# Nanobody substitutions against a pyridoxamine 5'-phosphate oxidase N-terminal domain-containing protein

The target is a pyridoxamine 5'-phosphate oxidase N-terminal domain-containing protein from the Terrabacteria group.

Target sequence: MNDVVKFLSENPVQYLATVGRDGKAKCRPFMFCFEKDGRLWFCTNNQKEVYADMQNNPYIEVCVSNAGFAWIRLNDKAVFENNMEVKQACLDNPIVKQQYQSADNPIFEVFYLVEGNATIADFSGNPPRQFEL

Starting nanobody, numbered sequentially along the chain: QVQLQESGGGLVQAGGSLRLSCAASGSSSWIYIMDWDRQAPGKQRELVATIYGRFSKDYADSVKGRFTISRDNAKNTVYLQMNSLKPEDTAVYYCNARVLGFGLRRGDYWGQGTQVTVSS

Here is the predicted structure of the unmutated complex.
Amino acid sequence: MNDVVKFLSENPVQYLATVGRDGKAKCRPFMFCFEKDGRLWFCTNNQKEVYADMQNNPYIEVCVSNAGFAWIRLNDKAVFENNMEVKQACLDNPIVKQQYQSADNPIFEVFYLVEGNATIADFSGNPPRQFEL
Amino acid sequence: QVQLQESGGGLVQAGGSLRLSCAASGSSSWIYIMDWDRQAPGKQRELVATIYGRFSKDYADSVKGRFTISRDNAKNTVYLQMNSLKPEDTAVYYCNARVLGFGLRRGDYWGQGTQVTVSS
Repeated sequence: MNDVVKFLSENPVQYLATVGRDGKAKCRPFMFCFEKDGRLWFCTNNQKEVYADMQNNPYIEVCVSNAGFAWIRLNDKAVFENNMEVKQACLDNPIVKQQYQSADNPIFEVFYLVEGNATIADFSGNPPRQFEL
Repeated sequence: QVQLQESGGGLVQAGGSLRLSCAASGSSSWIYIMDWDRQAPGKQRELVATIYGRFSKDYADSVKGRFTISRDNAKNTVYLQMNSLKPEDTAVYYCNARVLGFGLRRGDYWGQGTQVTVSS
């Protein structure tokens, strides 16, 4: 968990892939919020295509690389939860604050990842490091 | 731009405690990570503690269990509580803000440092 959290926290602008409602892969930039209570938290706007995709099929992948050309892949299931404490903490990020203003904004959604795994890989020739979430 | 101001350093006897503060100003949107580093005379700067947002914290082995990093969300201030101080903790302590960009690089914004001196 610590190495995964560290990688995600140090590279917070990431890419999140969904299965589209048309059955095709979709991907967009996405920000990691934080780890809290052993859960990896993200937020989104319930009017976006990414939200509709996850409501239809909750299995996603998050990917990001660092400046050293290592990368992480999270292949997981998204679970949405109306969690006011998590929403308040997400609003510490001014980009999030500007979009939603308050945690009770009805379009503001947070979710965490379950049932998944993470891999960290690079070009060292060593096998990828595996983590269960 | 982010500006950082450390405070709380001083002279303390071994076994004592100090609390360092790092106040951030000028930032509006993207300070994600705050670090405390230290540099003793004639040595390289070393990472002491990191806070990732509100919750996740990491420490150098040499200070684990004695130092605690924390953040006051209302004051945009990060603290380093240093307990059970040893003469080898003597150094200038610097805070650093890591901003969004190419992997949140260390050294983007540094304070001027605060001296901590631990006498035996």

All structures and changes in binding described here are computed predictions, with no measurement to confirm them.

## 1. S28→D, I33→V, R98→E

How do S28→D and I33→V in CDR1, with R98→E in CDR3, affect the starting nanobody?

Result: The mutant scores far below the parent sequence and cannot be placed reliably on the target. In the parent, I33 rests against target E10 and R98 forms a salt bridge with it, while S28 has no lasting contact. Shortening one partner and reversing the other's charge plausibly undermines this patch, though the individual effects are unresolved.

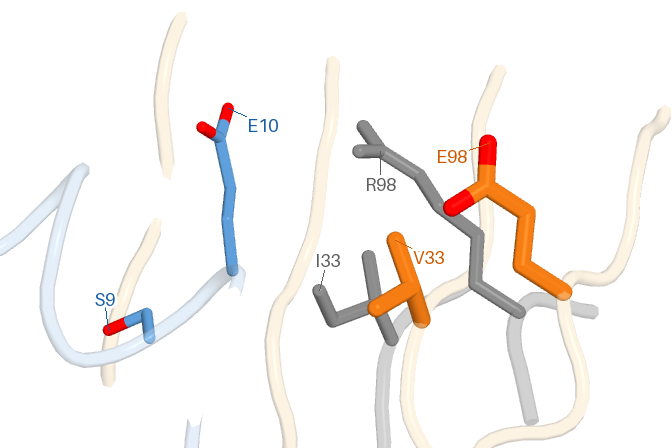
I33→V and R98→E near target S9 and E10, with old side chains gray, new ones orange and target residues blue. In every panel, a dashed line is a polar contact in that particular model; the discussion ignores those that don't recur across predictions.

## 2. L100→Y

What does L100→Y in CDR3 do?

Result: Predicted binding is essentially unchanged, so leucine stays. L100 lies against target P12. Tyrosine keeps that contact, touches target E10 and hydrogen-bonds to its backbone. The position evidently has room for a ring, but extra contacts need not bring a gain.

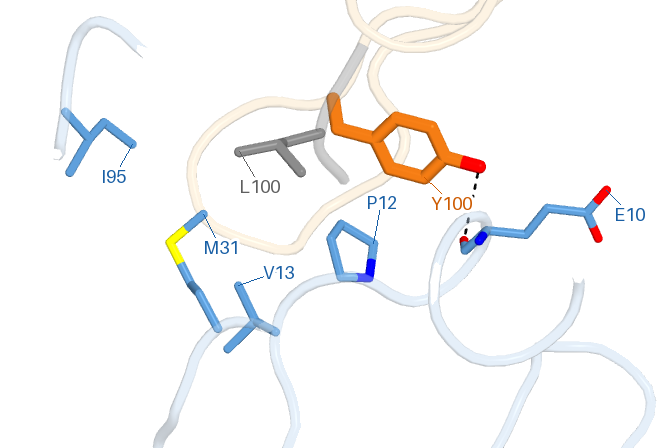
L100→Y beside target E10, P12 and V13.

## 3. S29→N, Y32→E, R54→A

What follows from S29→N and Y32→E in CDR1, together with R54→A in CDR2?

Result: This is a poorer predicted binder than the parent sequence. Alanine gives up R54's contact with target A89 and its salt bridge to target D92, and the nanobody shifts. Y32 grazes target S9, P12, F32 and C33, whereas glutamate only grazes target N93. Position 29 stays unengaged. The lost charge pair is a likely, but untested, cause.

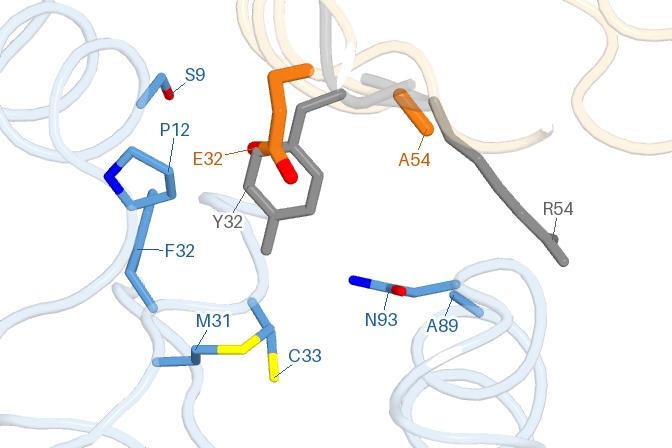
Y32→E and R54→A with target P12, F32, A89 and N93.

## 4. I33→F

How does I33→F in CDR1 fare alone?

Result: It scores far below the parent sequence, and no dependable binding arrangement emerges. I33 sits against target E10, on a helix. A rigid phenyl ring may be too bulky for the space that branched isoleucine fills.

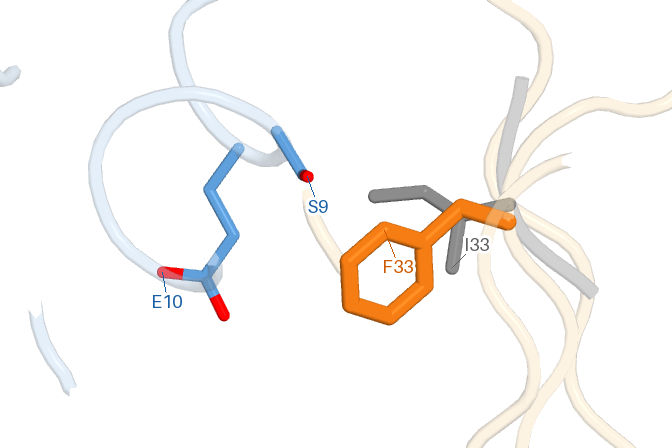
I33→F near target S9 and E10.

## 5. F55→L

What is the effect of F55→L in CDR2?

Result: The mutant is a much poorer predicted binder, with an uncertain position on the target. F55 spans target F34 and K36 on a strand and A89 on a helix. Leucine is also hydrophobic, so the loss suggests that this site needs the breadth and flat face of the ring.

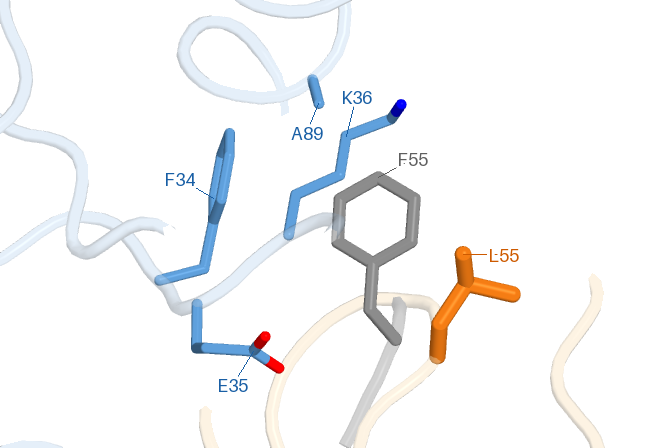
F55→L, overlaid on the parent's pose, with target F34, K36 and A89.

## 6. S28→G, F55→H

How does S28→G in CDR1 combine with F55→H?

Result: The pair scores below the parent sequence. The nanobody binds in a different orientation, where H55 makes a backbone hydrogen bond to target N2 in place of F55's contacts with target F34, K36 and A89. Neither residue at position 28 engages the target. Histidine's smaller, more polar ring seems a weak replacement, although glycine could also loosen CDR1.

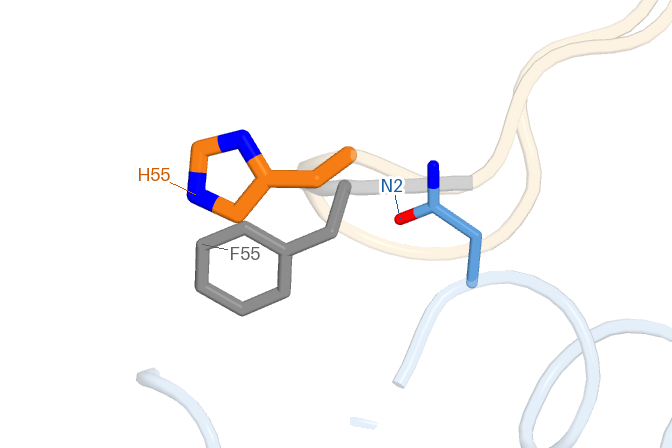
F55→H near target N2, with the parent overlaid on the mutant's pose.

## 7. S29→F, Y52→Q, L104→E

What happens with S29→F, Y52→Q and L104→E, one in each CDR?

Result: The mutant falls far below the parent sequence and has no trustworthy placement. Y52 lies against target S9 and E10, hydrogen-bonding to the latter, and L104 covers target P12. S29 has no stable contact. Trading a ring and a hydrophobic side chain for flexible polar ones probably weakens both patches, but no single substitution can be blamed.

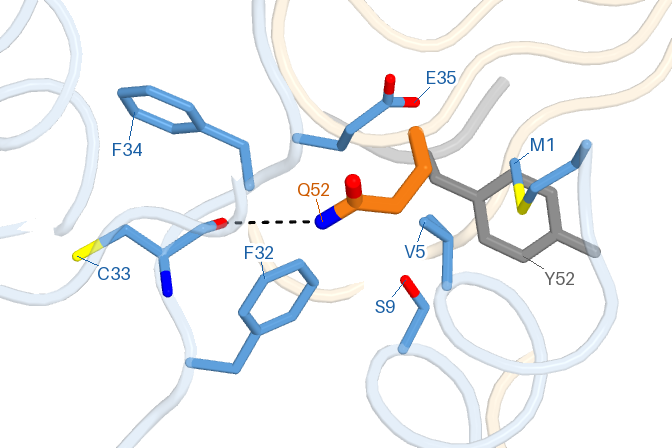
Y52→Q among target M1, V5, S9 and F34.

## 8. F55→R, R98→N

How does the nanobody respond to F55→R with R98→N?

Result: It becomes a far poorer predicted binder, with no well-defined complex. The substitutions remove both the ring against target F34, K36 and A89 and the charge paired with target E10. Arginine at 55 may also be repelled by target K36.

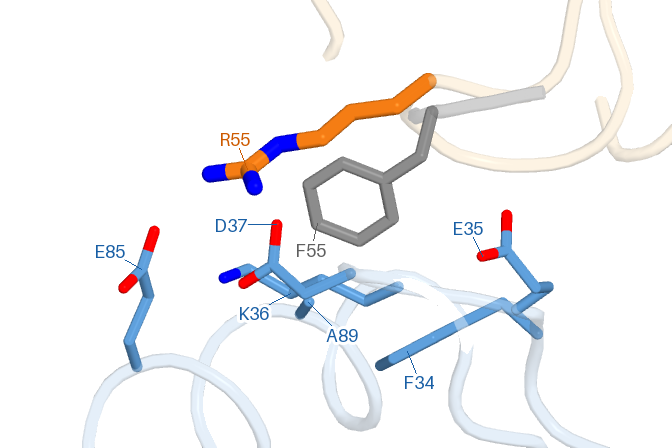
F55→R, overlaid on the parent's pose, with target F34, K36 and A89.

## 9. S29→Y, F102→L

What comes of S29→Y in CDR1 and F102→L in CDR3?

Result: This mutant scores above the parent sequence and replaces it. Neither original residue holds a steady contact, and the new ones are marginal: Y29 brushes target P94 and L102 brushes target Q98. Elsewhere, nanobody W30 gains contact with target P12, framework N73 with target D92, and L100 with target V13, while R98 loses its salt bridge to target E10. The benefit may come indirectly, from how the loops settle.

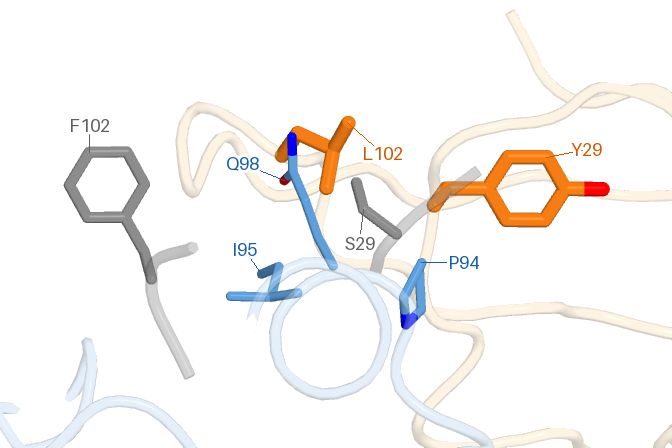
S29→Y and F102→L near target P94, I95 and Q98, with the parent overlaid on the mutant's pose.

## 10. F55→Y, S56→N, K57→I

What do the adjacent CDR2 substitutions F55→Y, S56→N and K57→I do?

Result: The mutant scores about level with the parent sequence and is not kept. Y55 preserves the contacts with target F34, K36 and A89. Like S56, N56 touches target M1 and hydrogen-bonds to target E35, but it adds target V5 and a bond to the E35 backbone. I57 loses lysine's faint touch on target M1, and nanobody N73 leaves target D92. Gains and losses may cancel.

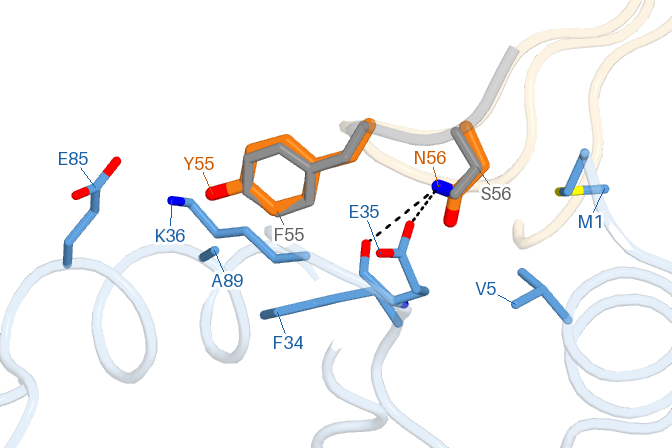
F55→Y and S56→N with target M1, V5, F34, E35 and K36.

## 11. Y29→S, G53→S, F55→Y

What if the reversal Y29→S accompanies G53→S and F55→Y in CDR2?

Result: The combination is a better predicted binder and becomes the parent sequence. Serine at 29 brushes target P94 just as tyrosine does. S53 adds a light touch on target F34, where glycine has no steady contact, and Y55 retains target F34, K36 and A89. Nanobody S56 loses its hydrogen bond to target E35. A closer fit around target F34 is possible, but these small changes do not clearly explain the gain.

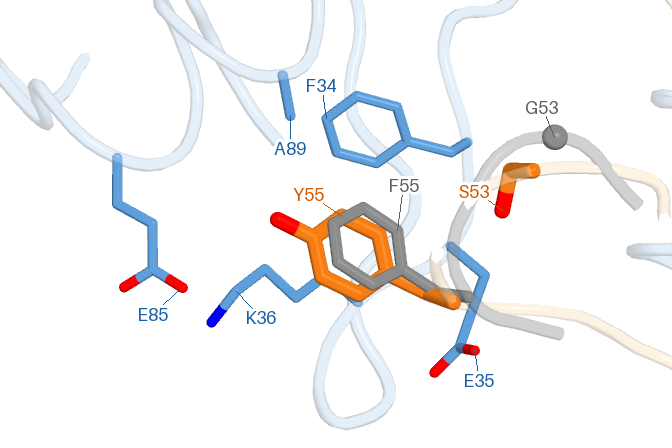
G53→S and F55→Y with target F34, K36, E85 and A89.

## 12. S29→Y, D58→W

How does S29→Y fare alongside D58→W in CDR2?

Result: There is no appreciable change in predicted binding, and the parent sequence stays. Position 29 skims target P94 either way, and W58 loses aspartate's slight contact with target M1. Nanobody R98 regains its salt bridge to target E10 without a net benefit. Both rings appear to sit at the margins of the interface.

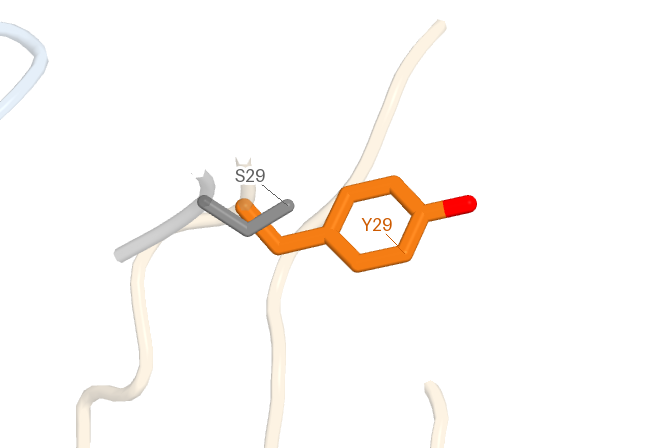
S29→Y, with no target residue close enough to be drawn.

## 13. R54→H, D58→F

What is the outcome of R54→H with D58→F?

Result: The mutant scores far below the parent sequence. Histidine only grazes target D92, losing arginine's salt bridge and its contact with target A89. F58 has no stable contact, and a new one between nanobody L100 and target I95 does not compensate. Since the previous mutant tolerates a ring at 58, the likelier cause is histidine, which is shorter than arginine and mostly uncharged.

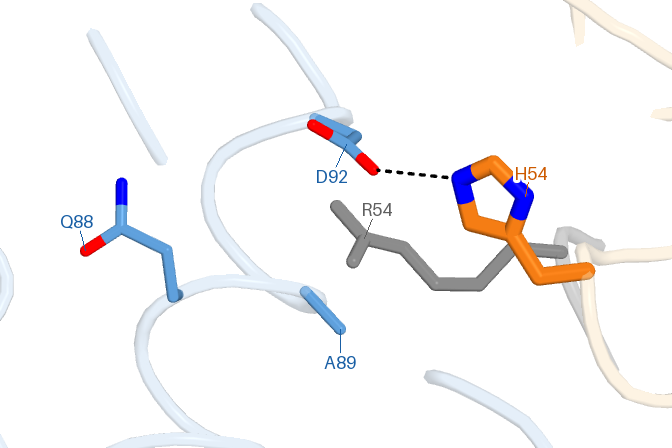
R54→H beside target Q88, A89 and D92.

## 14. Y55→H, L104→D

How do Y55→H and L104→D change predicted binding?

Result: Together they make a much poorer predicted binder than the parent sequence. H55 still meets target F34 and K36 but no longer reaches target A89. L104 now rests on target V13, which aspartate hardly contacts. Both substitutions put more polar groups against nonpolar surfaces, and either could contribute.

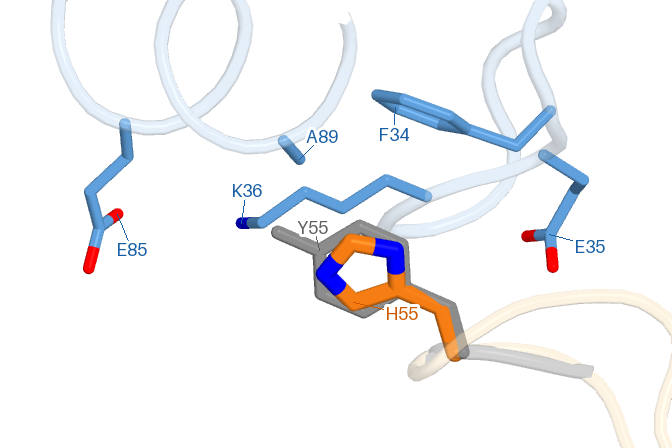
Y55→H with target F34, K36 and A89.

## 15. D58→E, R98→E, G103→R

What happens when D58→E joins R98→E and G103→R in CDR3?

Result: The mutant lands far below the parent sequence. The longer E58 firms up the contact with target M1 and forms a salt bridge to target K6. However, E98 loses arginine's slight contact with target E10, and position 103 remains unengaged. Nanobody W30 leaves target P12, and L104 leaves target V13. Repulsion from target E10, or the loss of a flexible glycine, may unsettle the loops enough to outweigh the new charge pair.

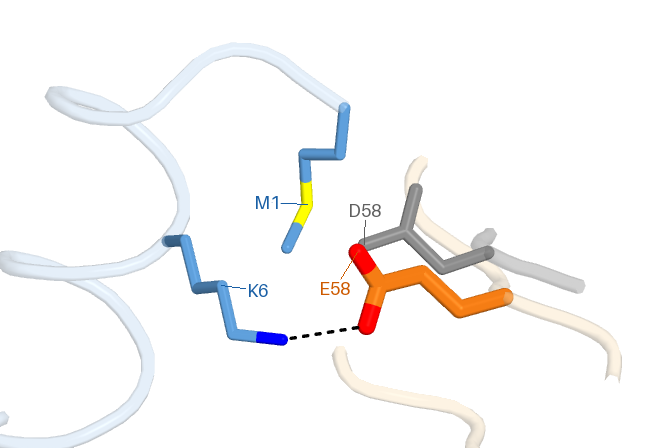
D58→E near target M1 and K6.

## 16. S56→N

What does S56→N do by itself?

Result: It scores above the parent sequence and is carried forward. S56 only skims target M1, V5 and E35. Asparagine settles against M1 and E35 and hydrogen-bonds to the E35 backbone, while nanobody S53 closes onto target F34. The longer amide seems well suited to reaching this strand. The companion substitutions or the different parent may mask that benefit in mutant 10.

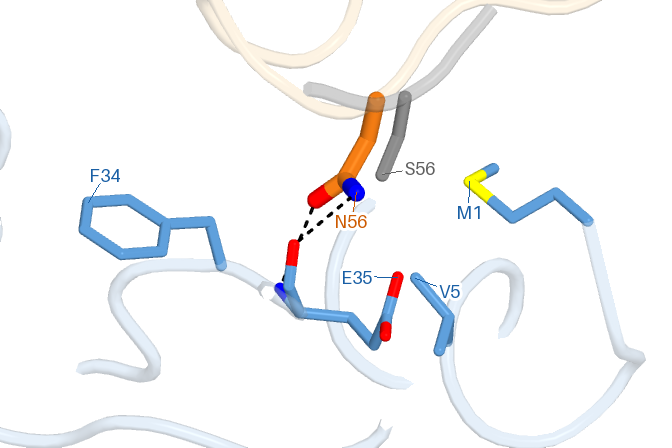
S56→N with target M1, V5, F34 and E35.

## 17. W30→Q, Y55→D, R106→I

How does a mutant with W30→Q, Y55→D and R106→I, one per CDR, compare?

Result: It is a far poorer predicted binder, and its location on the target is unresolved. In the parent sequence, W30 contacts target P12, M31, N93, P94 and I95. Y55 covers target F34, K36 and A89 and hydrogen-bonds to target E85, which could repel an aspartate. R106 lies on target P12 and bonds to the backbone of target E10. With all three replaced, their separate importance is unknown.

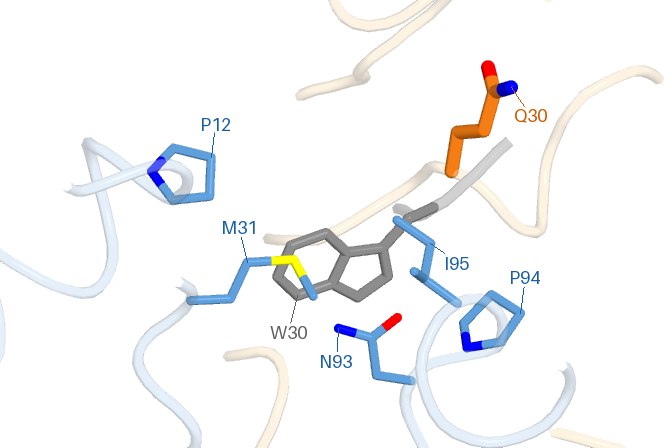
W30→Q, overlaid on the parent's pose, with target P12, M31, N93, P94 and I95.

## 18. Y32→D, R54→G

What follows from Y32→D with R54→G?

Result: The pair scores far below the parent sequence. D32 loses tyrosine's contact with target P12, and G54 loses arginine's hold on target A89 and D92. As the nanobody shifts, W30 leaves target P12, M31 and I95. Nanobody N56 gains contact with target V5 and a hydrogen bond to target E35, and R98 pairs with target E10 again, but these apparently cannot offset the losses.

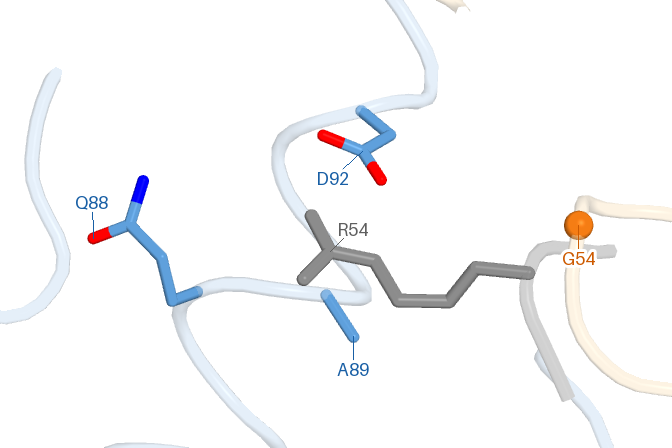
R54→G beside target Q88, A89 and D92.

## The final design

Mutant 16 is the best overall. It carries G53→S, F55→Y, S56→N and F102→L, scores far above the starting nanobody and has a confidently predicted interface.

Final sequence: QVQLQESGGGLVQAGGSLRLSCAASGSSSWIYIMDWDRQAPGKQRELVATIYSRYNKDYADSVKGRFTISRDNAKNTVYLQMNSLKPEDTAVYYCNARVLGLGLRRGDYWGQGTQVTVSS

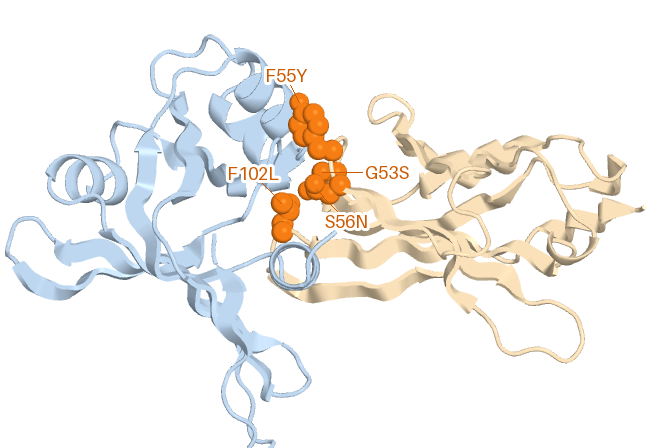
The final complex, with the target pale blue, the nanobody pale orange and side chains that differ from the start as orange spheres.

## What the predictions favor

In CDR2, the predictions favor phenylalanine or tyrosine at 55 against target F34, K36 and A89, and arginine at 54 paired with target D92. Asparagine at 56 suits the backbone of target E35, while S53 fits against target F34 and Y52 against target M1 and S9.

In CDR1, the favored design keeps W30 across the largely nonpolar patch of target P12, M31, P94 and I95, Y32 on target P12, and I33 against target E10. In CDR3, L100 and L104 cover target V13, and R106 bonds to the backbone of target E10. Framework N73 adds a hydrogen bond to target D92. Most of these residues are changed only in combination, or not at all, so their individual weight is uncertain.

The clearest substitutions to avoid are leucine at 55 and phenylalanine at 33. Every mutant that removes R54, puts histidine or a charge at 55, or places an acid at 32, 98 or 104 also scores below its parent. An added hydrogen bond or salt bridge is no guarantee of better predicted binding, especially when nonpolar contacts are lost with it.